Biochemist: The target is a type II toxin-antitoxin system RelE/ParE family toxin from a Deltaproteobacteria bacterium: MKDFRVEAVAQTEFEEAAVWYENQRLGLGLEFIAEVDRVLIRIAHTDRFSTAPIATIHGGVIRREFVDRFPYHVIFVETETLRRVIMIRRGSSAPARWRSRI

The starting nanobody, numbered sequentially along the chain, is: EVQLVESGGGLVQPGGSLRLSCAASGRTTGLQYLGWYRQAPGKGRELVAGILVAGGVTGYADSVKGRFTISRDNAKNTLYLQMNSLRPEDTAVYYCAFLVRLLDSSYPRRSDYWGQGTLVTVSS

Here is the predicted structure of the unmutated complex.
């Protein structure tokens, strides 16, 4: 059983994105929140991921999940005991921006 | 838990006004979306006005823009819908909803709180 948490910086990114989408259309921010929530639930409850990690670090790996319908990724650190969401950003961001958050 | 208690519905003539209130019995934290939905007979529930709390973003369905105003009194933990220039097609049961995402939990979850609804009838 792994613990789960979302880092404050990733929570801020999530909130800012939701605000942006809601400004585009009534309820679009709510739809975005729902799709990210499905990803976060999957990250928290999946026993074993079958996809290759995007990087190896001391004591764990870095994994990426995609948000349905929206061009967003969720980046998280996985160790034996913890899954820690460190980034929620658009998929076109520069590679390796998550490295400063390890 | 949060309980939502709606009030302010009733019978009104076309062109009239009503103010709906939704008092919440507890406070929530996290990412919150506060909304007014309505459901006319034989139709699905539709979002008519909403507030995304994190940015103070308000929005309205096209059918109610300029006539309805959503607002919040944070001190009273109460959501309002001011409905002006009411039309027969506004007749529906109106529901308030607090849709809360708890991001600081060890397990991600969303709590959806709904009122029981208040009937608004617009008829001459």
């Amino acid at each position: 059983m792994k613990d789960f948490r979302v880092e404050a910086v990733a929570q801020t990114e999530f909130e800012e994105a939701a605000v942006w989408y809601e400004n585009q259309r009534l309820g679009l921010g709510l739809e975005f929140i729902a799709e990210v929530d499905r990803v976060l639930i999957r990250i928290a409850h999946t026993d074993r991921f079958s996809t290759a990690p995007i990087a190896t670090i001391h004591g764990g790996v870095i994994r990426r999940e995609f948000v349905d319908r929206f061009p967003y990724h969720v980046i998280f650190v996985e160790t034996e005991t913890l899954r820690r969401v460190i980034m929620i950003r658009r998929g076109s961001s520069a590679p390796a921006r998550w490295r400063s958050r390890i | 838990e949060v309980q939502l208690v709606e009030s302010g519905g009733g019978l009104v003539q076309p062109g009239g006004s009503l103010r709906l209130s939704c008092a919440a019995s507890g406070r929530t934290t996290g990412l919150q979306y506060l909304g007014w939905y309505r459901q006319a007979p034989g139709k699905g529930r539709e979002l008519v006005a909403g507030i995304l709390v994190a940015g103070g973003v308000t929005g309205y369905a096209d059918s109610v823009k300029g006539r309805f105003t959503i607002s919040r009194d944070n001190a009273k933990n109460t959501l309002y819908l001011q409905m002006n220039s009411l039309r027969p097609e506004d007749t529906a049961v109106y529901y308030c909803a607090f849709l809360v995402r708890l991001l600081d939990s060890s397990y991600p979850r969303r709590s959806d709180y709904w009122g029981q609804g208040t009937l608004v009838t617009v008829s001459s």

Structural biologist: All structures and binding changes here are computed predictions, not measurements.

Biochemist: In the binder, Gly59 of CDR2 grazes target Leu26, and Ser106 of CDR3 grazes target Phe4. Do p.Gly59Leu and p.Ser106Val together improve binding?

Structural biologist: No, predicted binding is much worse. Leu59 rests against target Glu22 and Leu26, and Val106 skims target Met1 through Phe4, but the pose shifts. Despite new CDR3 contacts, binder Leu31 leaves target Phe14 and Ile33, and binder Tyr33 loses its hydrogen bond to target Glu22. Added bulk may displace the binder, though neither replacement can be singled out.

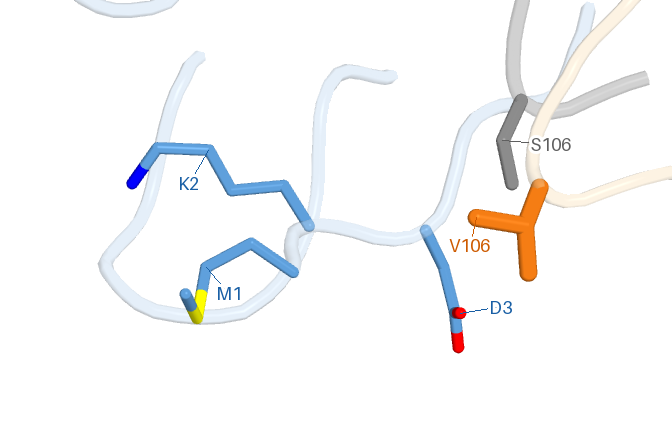
The p.Ser106Val site near target Met1, Lys2 and Asp3, with the old binder laid onto the new pose, the old side chain gray, the new one orange and target residues blue. Here and below, any dashes link polar atoms that lie close in one sampled model; some don't hold up in repeat predictions, and the text doesn't count them.

Biochemist: Binder Gly55 in CDR2 lightly touches target Val19. How does predicted affinity change with p.Gly55Thr?

Structural biologist: It falls sharply, and the mutant has no reliable pose. The loop may need glycine's small size or its unusual backbone angles.

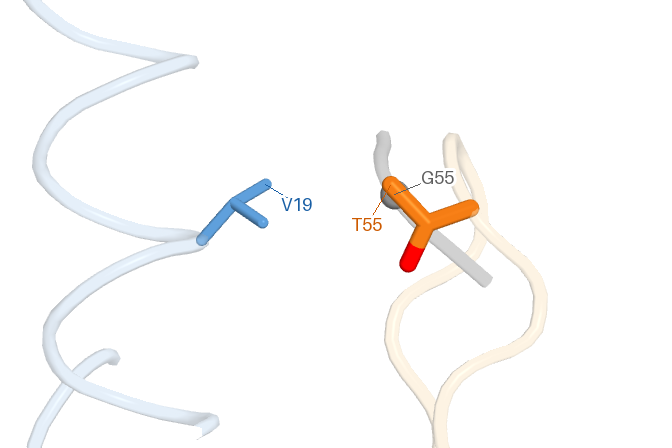
The p.Gly55Thr site near target Val19, with the mutant laid onto the earlier pose.

Biochemist: Binder Tyr33 in CDR1 hydrogen-bonds to target Glu22 and packs against both it and Leu30. What does p.Tyr33Leu do to binding?

Structural biologist: It greatly weakens predicted binding. Leucine keeps only the Leu30 contact, presumably because it is shorter and has no hydroxyl to offer the carboxylate.

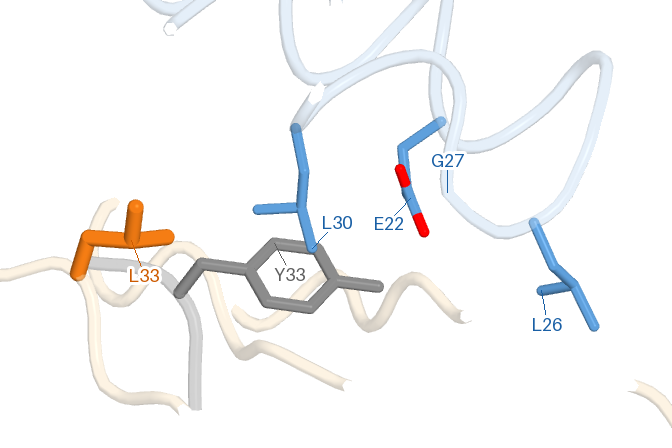
The p.Tyr33Leu site with target Glu22, Leu26, Gly27 and Leu30.

Biochemist: Binder Tyr107 in CDR3 lies against target His45. Does p.Tyr107Phe reduce affinity?

Structural biologist: No, predicted affinity seems steady. Phenylalanine only brushes His45, so the hydroxyl and the closer packing apparently add little. The reference stays.

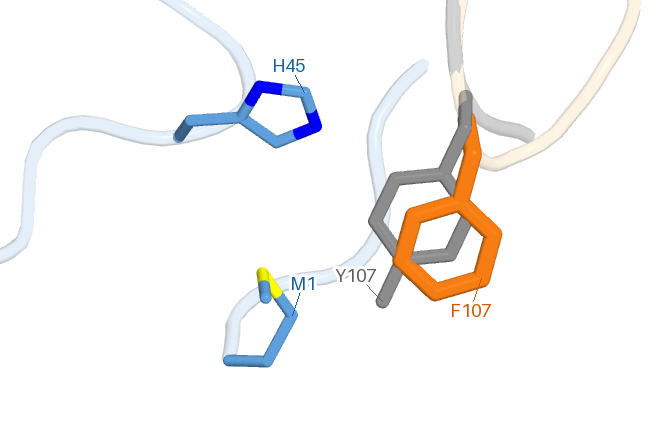
The p.Tyr107Phe site with target Met1 and His45.

Biochemist: Back at binder Tyr33, with its target partners Glu22 and Leu30, does p.Tyr33Arg make the binder stick better?

Structural biologist: No, it makes predicted binding far worse. The binder adopts a different pose, with Arg33 forming a salt bridge to target Glu15 rather than Glu22. A charge seems a poor substitute for a ring that serves both an acidic and a hydrophobic neighbor.

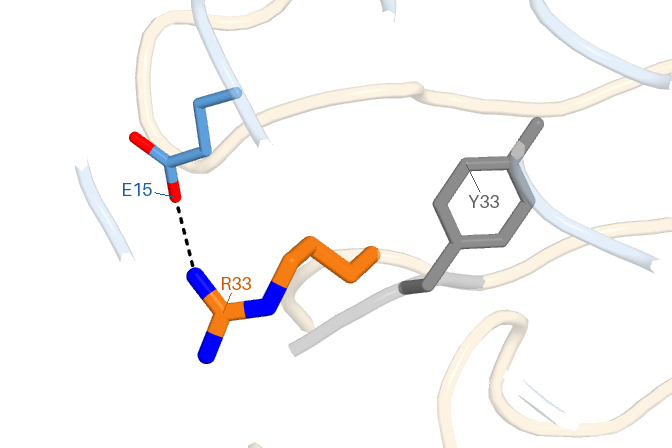
The p.Tyr33Arg site near target Glu15, with the old binder laid onto the new pose.

Biochemist: Binder Gly59 grazes target Leu26, and binder Tyr107 rests on target His45. What do you predict for target engagement with p.Gly59Ser and p.Tyr107Ile?

Structural biologist: Probably no change, so the reference stays. Ser59 hydrogen-bonds to target Glu22 and packs against it and Leu26, while Ile107 just skims target Met1 and His45. Both could be neutral, or a gain could cancel a loss.

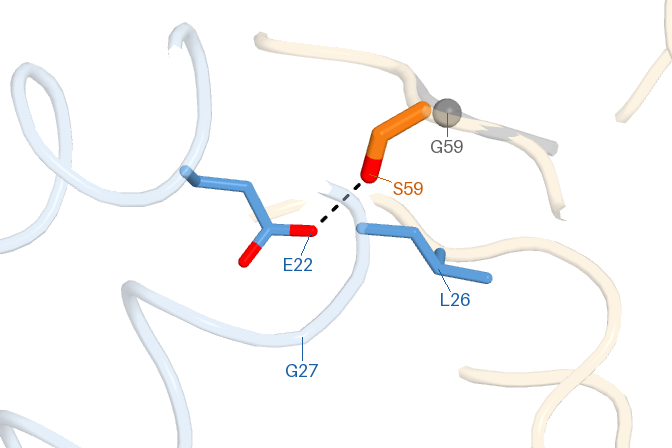
The p.Gly59Ser site with target Glu22, Leu26 and Gly27.

Biochemist: Binder Val57 in CDR2 sits against target Val19, Glu22 and Asn23, while binder Ser106 grazes target Phe4. Do p.Val57Gly and p.Ser106Arg improve binding?

Structural biologist: No, the mutant is predicted to bind worse. Gly57 makes no lasting contact, and Arg106 still only grazes Phe4. Losing valine's packing on the helix is a plausible cause, but the pair leaves that unproven.

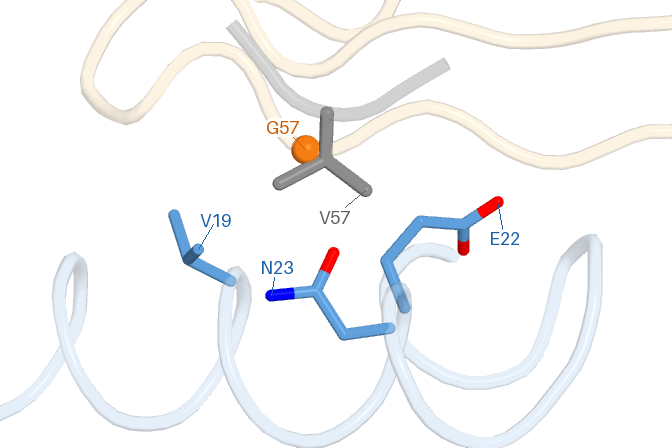
The p.Val57Gly site with target Val19, Glu22 and Asn23.

Biochemist: Binder Arg110 in CDR3 makes marginal contact with target Asp37. How does predicted affinity respond to p.Arg110Thr?

Structural biologist: It holds steady. Thr110 packs against Asp37, and binder Ser106 gains a backbone hydrogen bond with target Phe4, without net benefit. The charge looks dispensable, but the reference is unchanged.

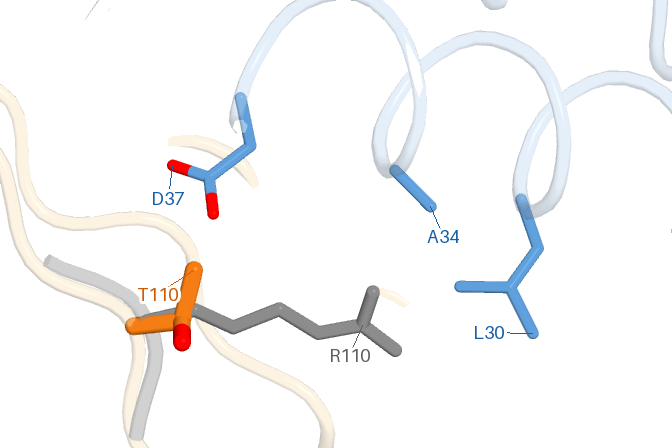
The p.Arg110Thr site with target Leu30, Ala34 and Asp37.

Biochemist: Binder Leu52 in CDR2 nestles against target Ala18, Val19 and Glu22. What does p.Leu52Gln do to binding?

Structural biologist: It severely weakens predicted binding, and no trustworthy pose emerges. A polar amide probably suits the nonpolar surface of Ala18 and Val19 poorly.

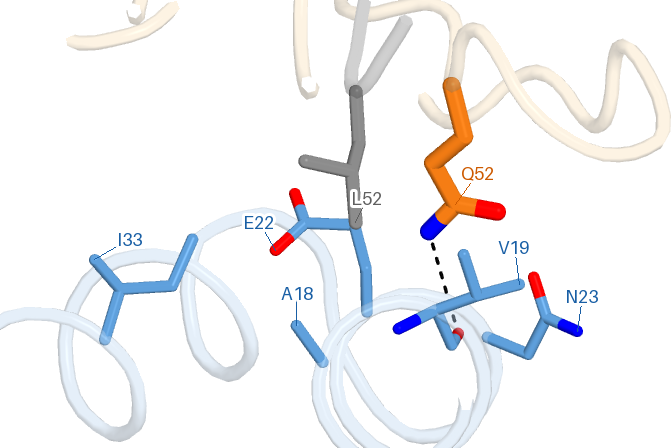
The p.Leu52Gln site with target Ala18, Val19, Glu22, Asn23 and Ile33.

Biochemist: Binder Tyr33 engages target Glu22 and Leu30, and binder Pro108 in CDR3 sits among target Phe4, Leu40, Ile41 and Ala44. Do p.Tyr33Phe and p.Pro108Lys reduce affinity?

Structural biologist: Yes, predicted affinity drops steeply. Phe33 retains Leu30 but loses Glu22, and Lys108 finds no stable contact. Removing the hydroxyl and swapping a compact ring for a charged chain at a hydrophobic patch could each be costly; their shares cannot be separated.

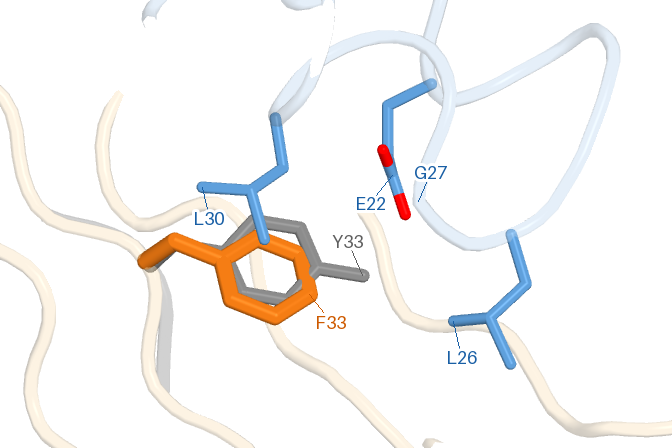
The p.Tyr33Phe site with target Glu22, Leu26, Gly27 and Leu30.

Biochemist: Binder Arg101 in CDR3 packs against target Ile33 and Asp37, forming a salt bridge with the latter. Does p.Arg101Leu make the binder stick better?

Structural biologist: Yes, it improves predicted binding, and this mutant becomes the reference. Leu101 packs against target Phe14 and Asp37, and binder Arg110 settles onto Asp37 too. Covering the aromatic ring seems worth more than the salt bridge, perhaps because charged groups pay to shed their water.

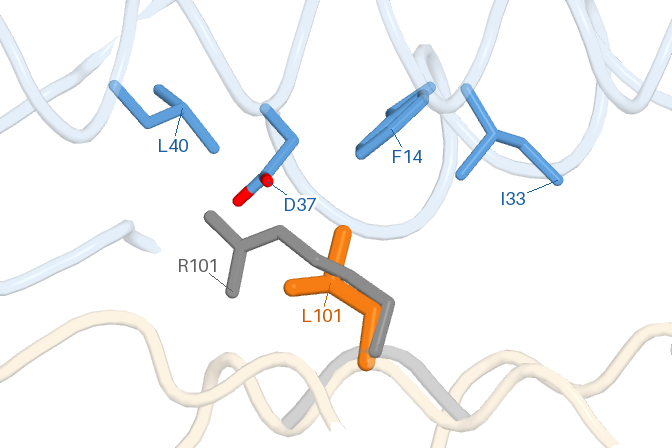
The p.Arg101Leu site with target Phe14, Ile33, Asp37 and Leu40.

Biochemist: On that reference, consider binder Leu52 again, against target Ala18, Val19 and Glu22. What do you predict for engagement with p.Leu52Phe?

Structural biologist: Probably much weaker engagement. Phe52 keeps Ala18 and Val19 and reaches target Ile33, but loses Glu22. Taken with the glutamine result, this suggests the site needs leucine's shape as well as its hydrophobicity.

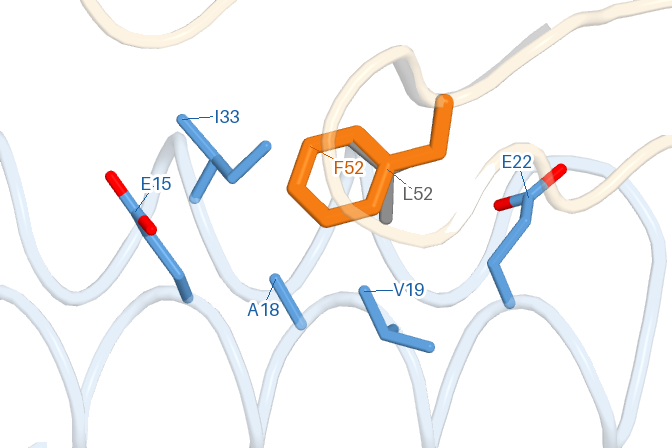
The p.Leu52Phe site with target Glu15, Ala18, Val19, Glu22 and Ile33.

Biochemist: Binder Ser106 has only a glancing contact with target Phe4. Does p.Ser106Gly improve binding?

Structural biologist: No, predicted binding stays about the same, and we keep serine. Glycine skims target Phe4 and Arg5, suggesting that the serine side chain contributes little.

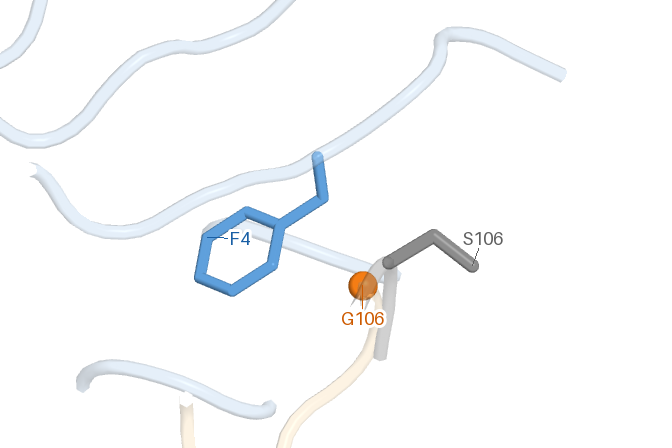
The p.Ser106Gly site with target Phe4.

Biochemist: In the current reference, binder Tyr107 both packs against and hydrogen-bonds to target His45. How does predicted affinity change with p.Tyr107Leu?

Structural biologist: It holds steady, so the reference stands. Leu107 loses the hydrogen bond and only brushes target Phe4, Ala44 and His45. Tyrosine again appears dispensable here.

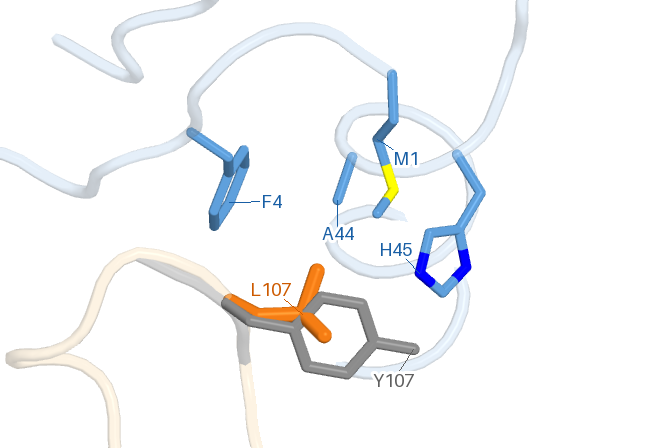
The p.Tyr107Leu site with target Met1, Phe4, Ala44 and His45.

Biochemist: Binder Gly50 in CDR2 grazes target Leu26, and binder Leu101 lies on target Phe14 and Asp37. What do p.Gly50Ile and p.Leu101Ile do to binding?

Structural biologist: They greatly weaken predicted binding. Ile50 presses against target Glu22 and Leu26, while binder Leu52 loses Glu22. Ile101 keeps Asp37 but trades Phe14 for target Ile33. Crowding in CDR2, the lost aromatic contact, or both could be responsible.

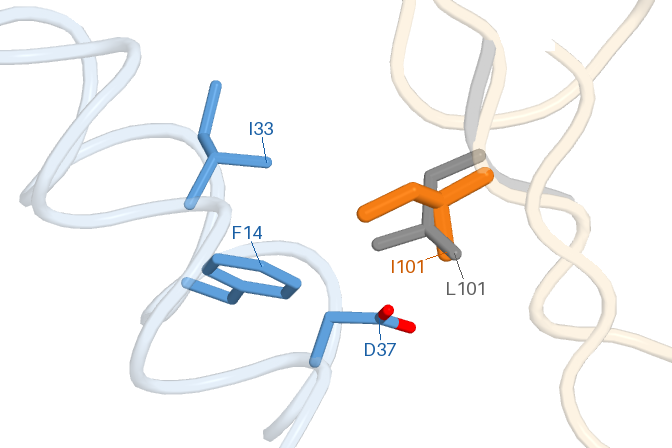
The p.Leu101Ile site with target Phe14, Ile33 and Asp37.

Biochemist: Binder Ser105 in CDR3 skims target Phe4 and Arg5, and binder Tyr107 packs and hydrogen-bonds with target His45. Do p.Ser105Arg and p.Tyr107Gly reduce affinity?

Structural biologist: No, predicted affinity increases, making this mutant the reference. Arg105 forms a salt bridge with target Asp3 and a backbone-to-backbone hydrogen bond with Phe4. Gly107 only brushes target Phe4, Ala44 and His45, but binder Ser106 gains a backbone hydrogen bond to His45. Binder Leu103 loses target Phe14. Glycine may let the loop settle against the target's strand while arginine supplies a complementary charge, though neither is tested alone.

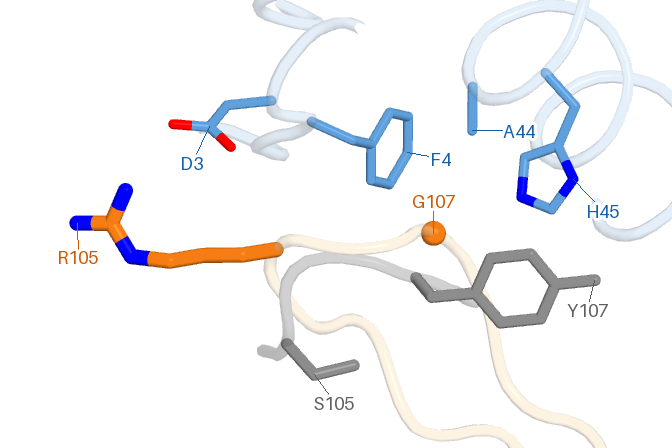
The p.Ser105Arg and p.Tyr107Gly sites near target Asp3, Phe4, Ala44 and His45, with the old binder laid onto the new pose.

Biochemist: Binder Ala54 in CDR2 rests against target Glu15. Does p.Ala54Ser make the binder stick better?

Structural biologist: No, predicted binding stays roughly where it is, and alanine remains. Serine makes the same contact, with no hydrogen bond evident for its hydroxyl.

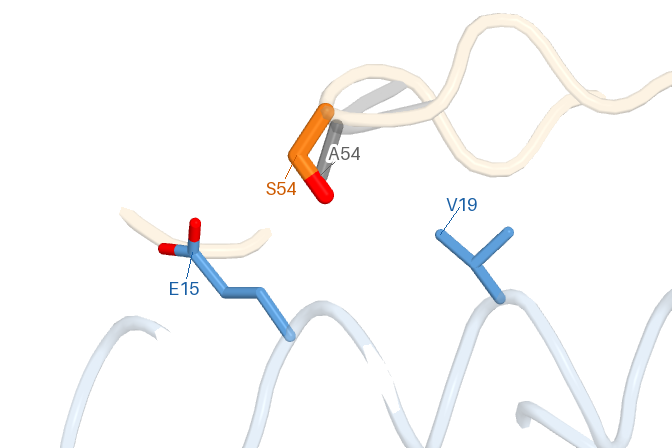
The p.Ala54Ser site with target Glu15 and Val19.

Biochemist: Which design is best overall?

Structural biologist: The one carrying p.Arg101Leu, p.Ser105Arg and p.Tyr107Gly. It has a confidently modelled interface and is predicted to bind far better than the starting nanobody: EVQLVESGGGLVQPGGSLRLSCAASGRTTGLQYLGWYRQAPGKGRELVAGILVAGGVTGYADSVKGRFTISRDNAKNTLYLQMNSLRPEDTAVYYCAFLVLLLDRSGPRRSDYWGQGTLVTVSS

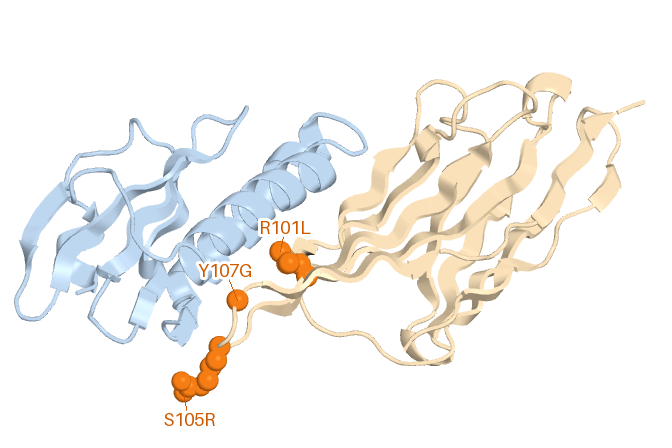
The whole final complex, with the target pale blue, the binder pale orange and side chains that differ from the start as orange spheres.

Biochemist: What does this target want from a binder?

Structural biologist: The predictions favor closely fitting hydrophobic side chains on its helices, with a few well-placed polar contacts. Binder Tyr33 offers a ring to target Leu30 and a hydroxyl to Glu22. Binder Leu52 fits target Ala18 and Val19, and binder Leu101 covers target Phe14. Binder Val57 beside target Val19, and binder Pro108 against target Phe4, Leu40 and Ile41, look worth keeping, although both are changed only in pairs. Binder Leu31, Leu47, Leu99 and Leu103 add packing but are untested.

At the target's N-terminal strand, the predictions favor binder Arg105 together with Gly107, pairing with target Asp3 and the Phe4 backbone. Binder positions 54, 106, 107 and 110 tolerate the single replacements tried. The models argue against replacing binder Tyr33 or Gly55, against glutamine or phenylalanine at 52 and, less certainly, against bulky residues at 50 or 59 and lysine at 108. An extra hydrogen bond or salt bridge is no guarantee of better predicted binding, especially when it comes at the cost of packing.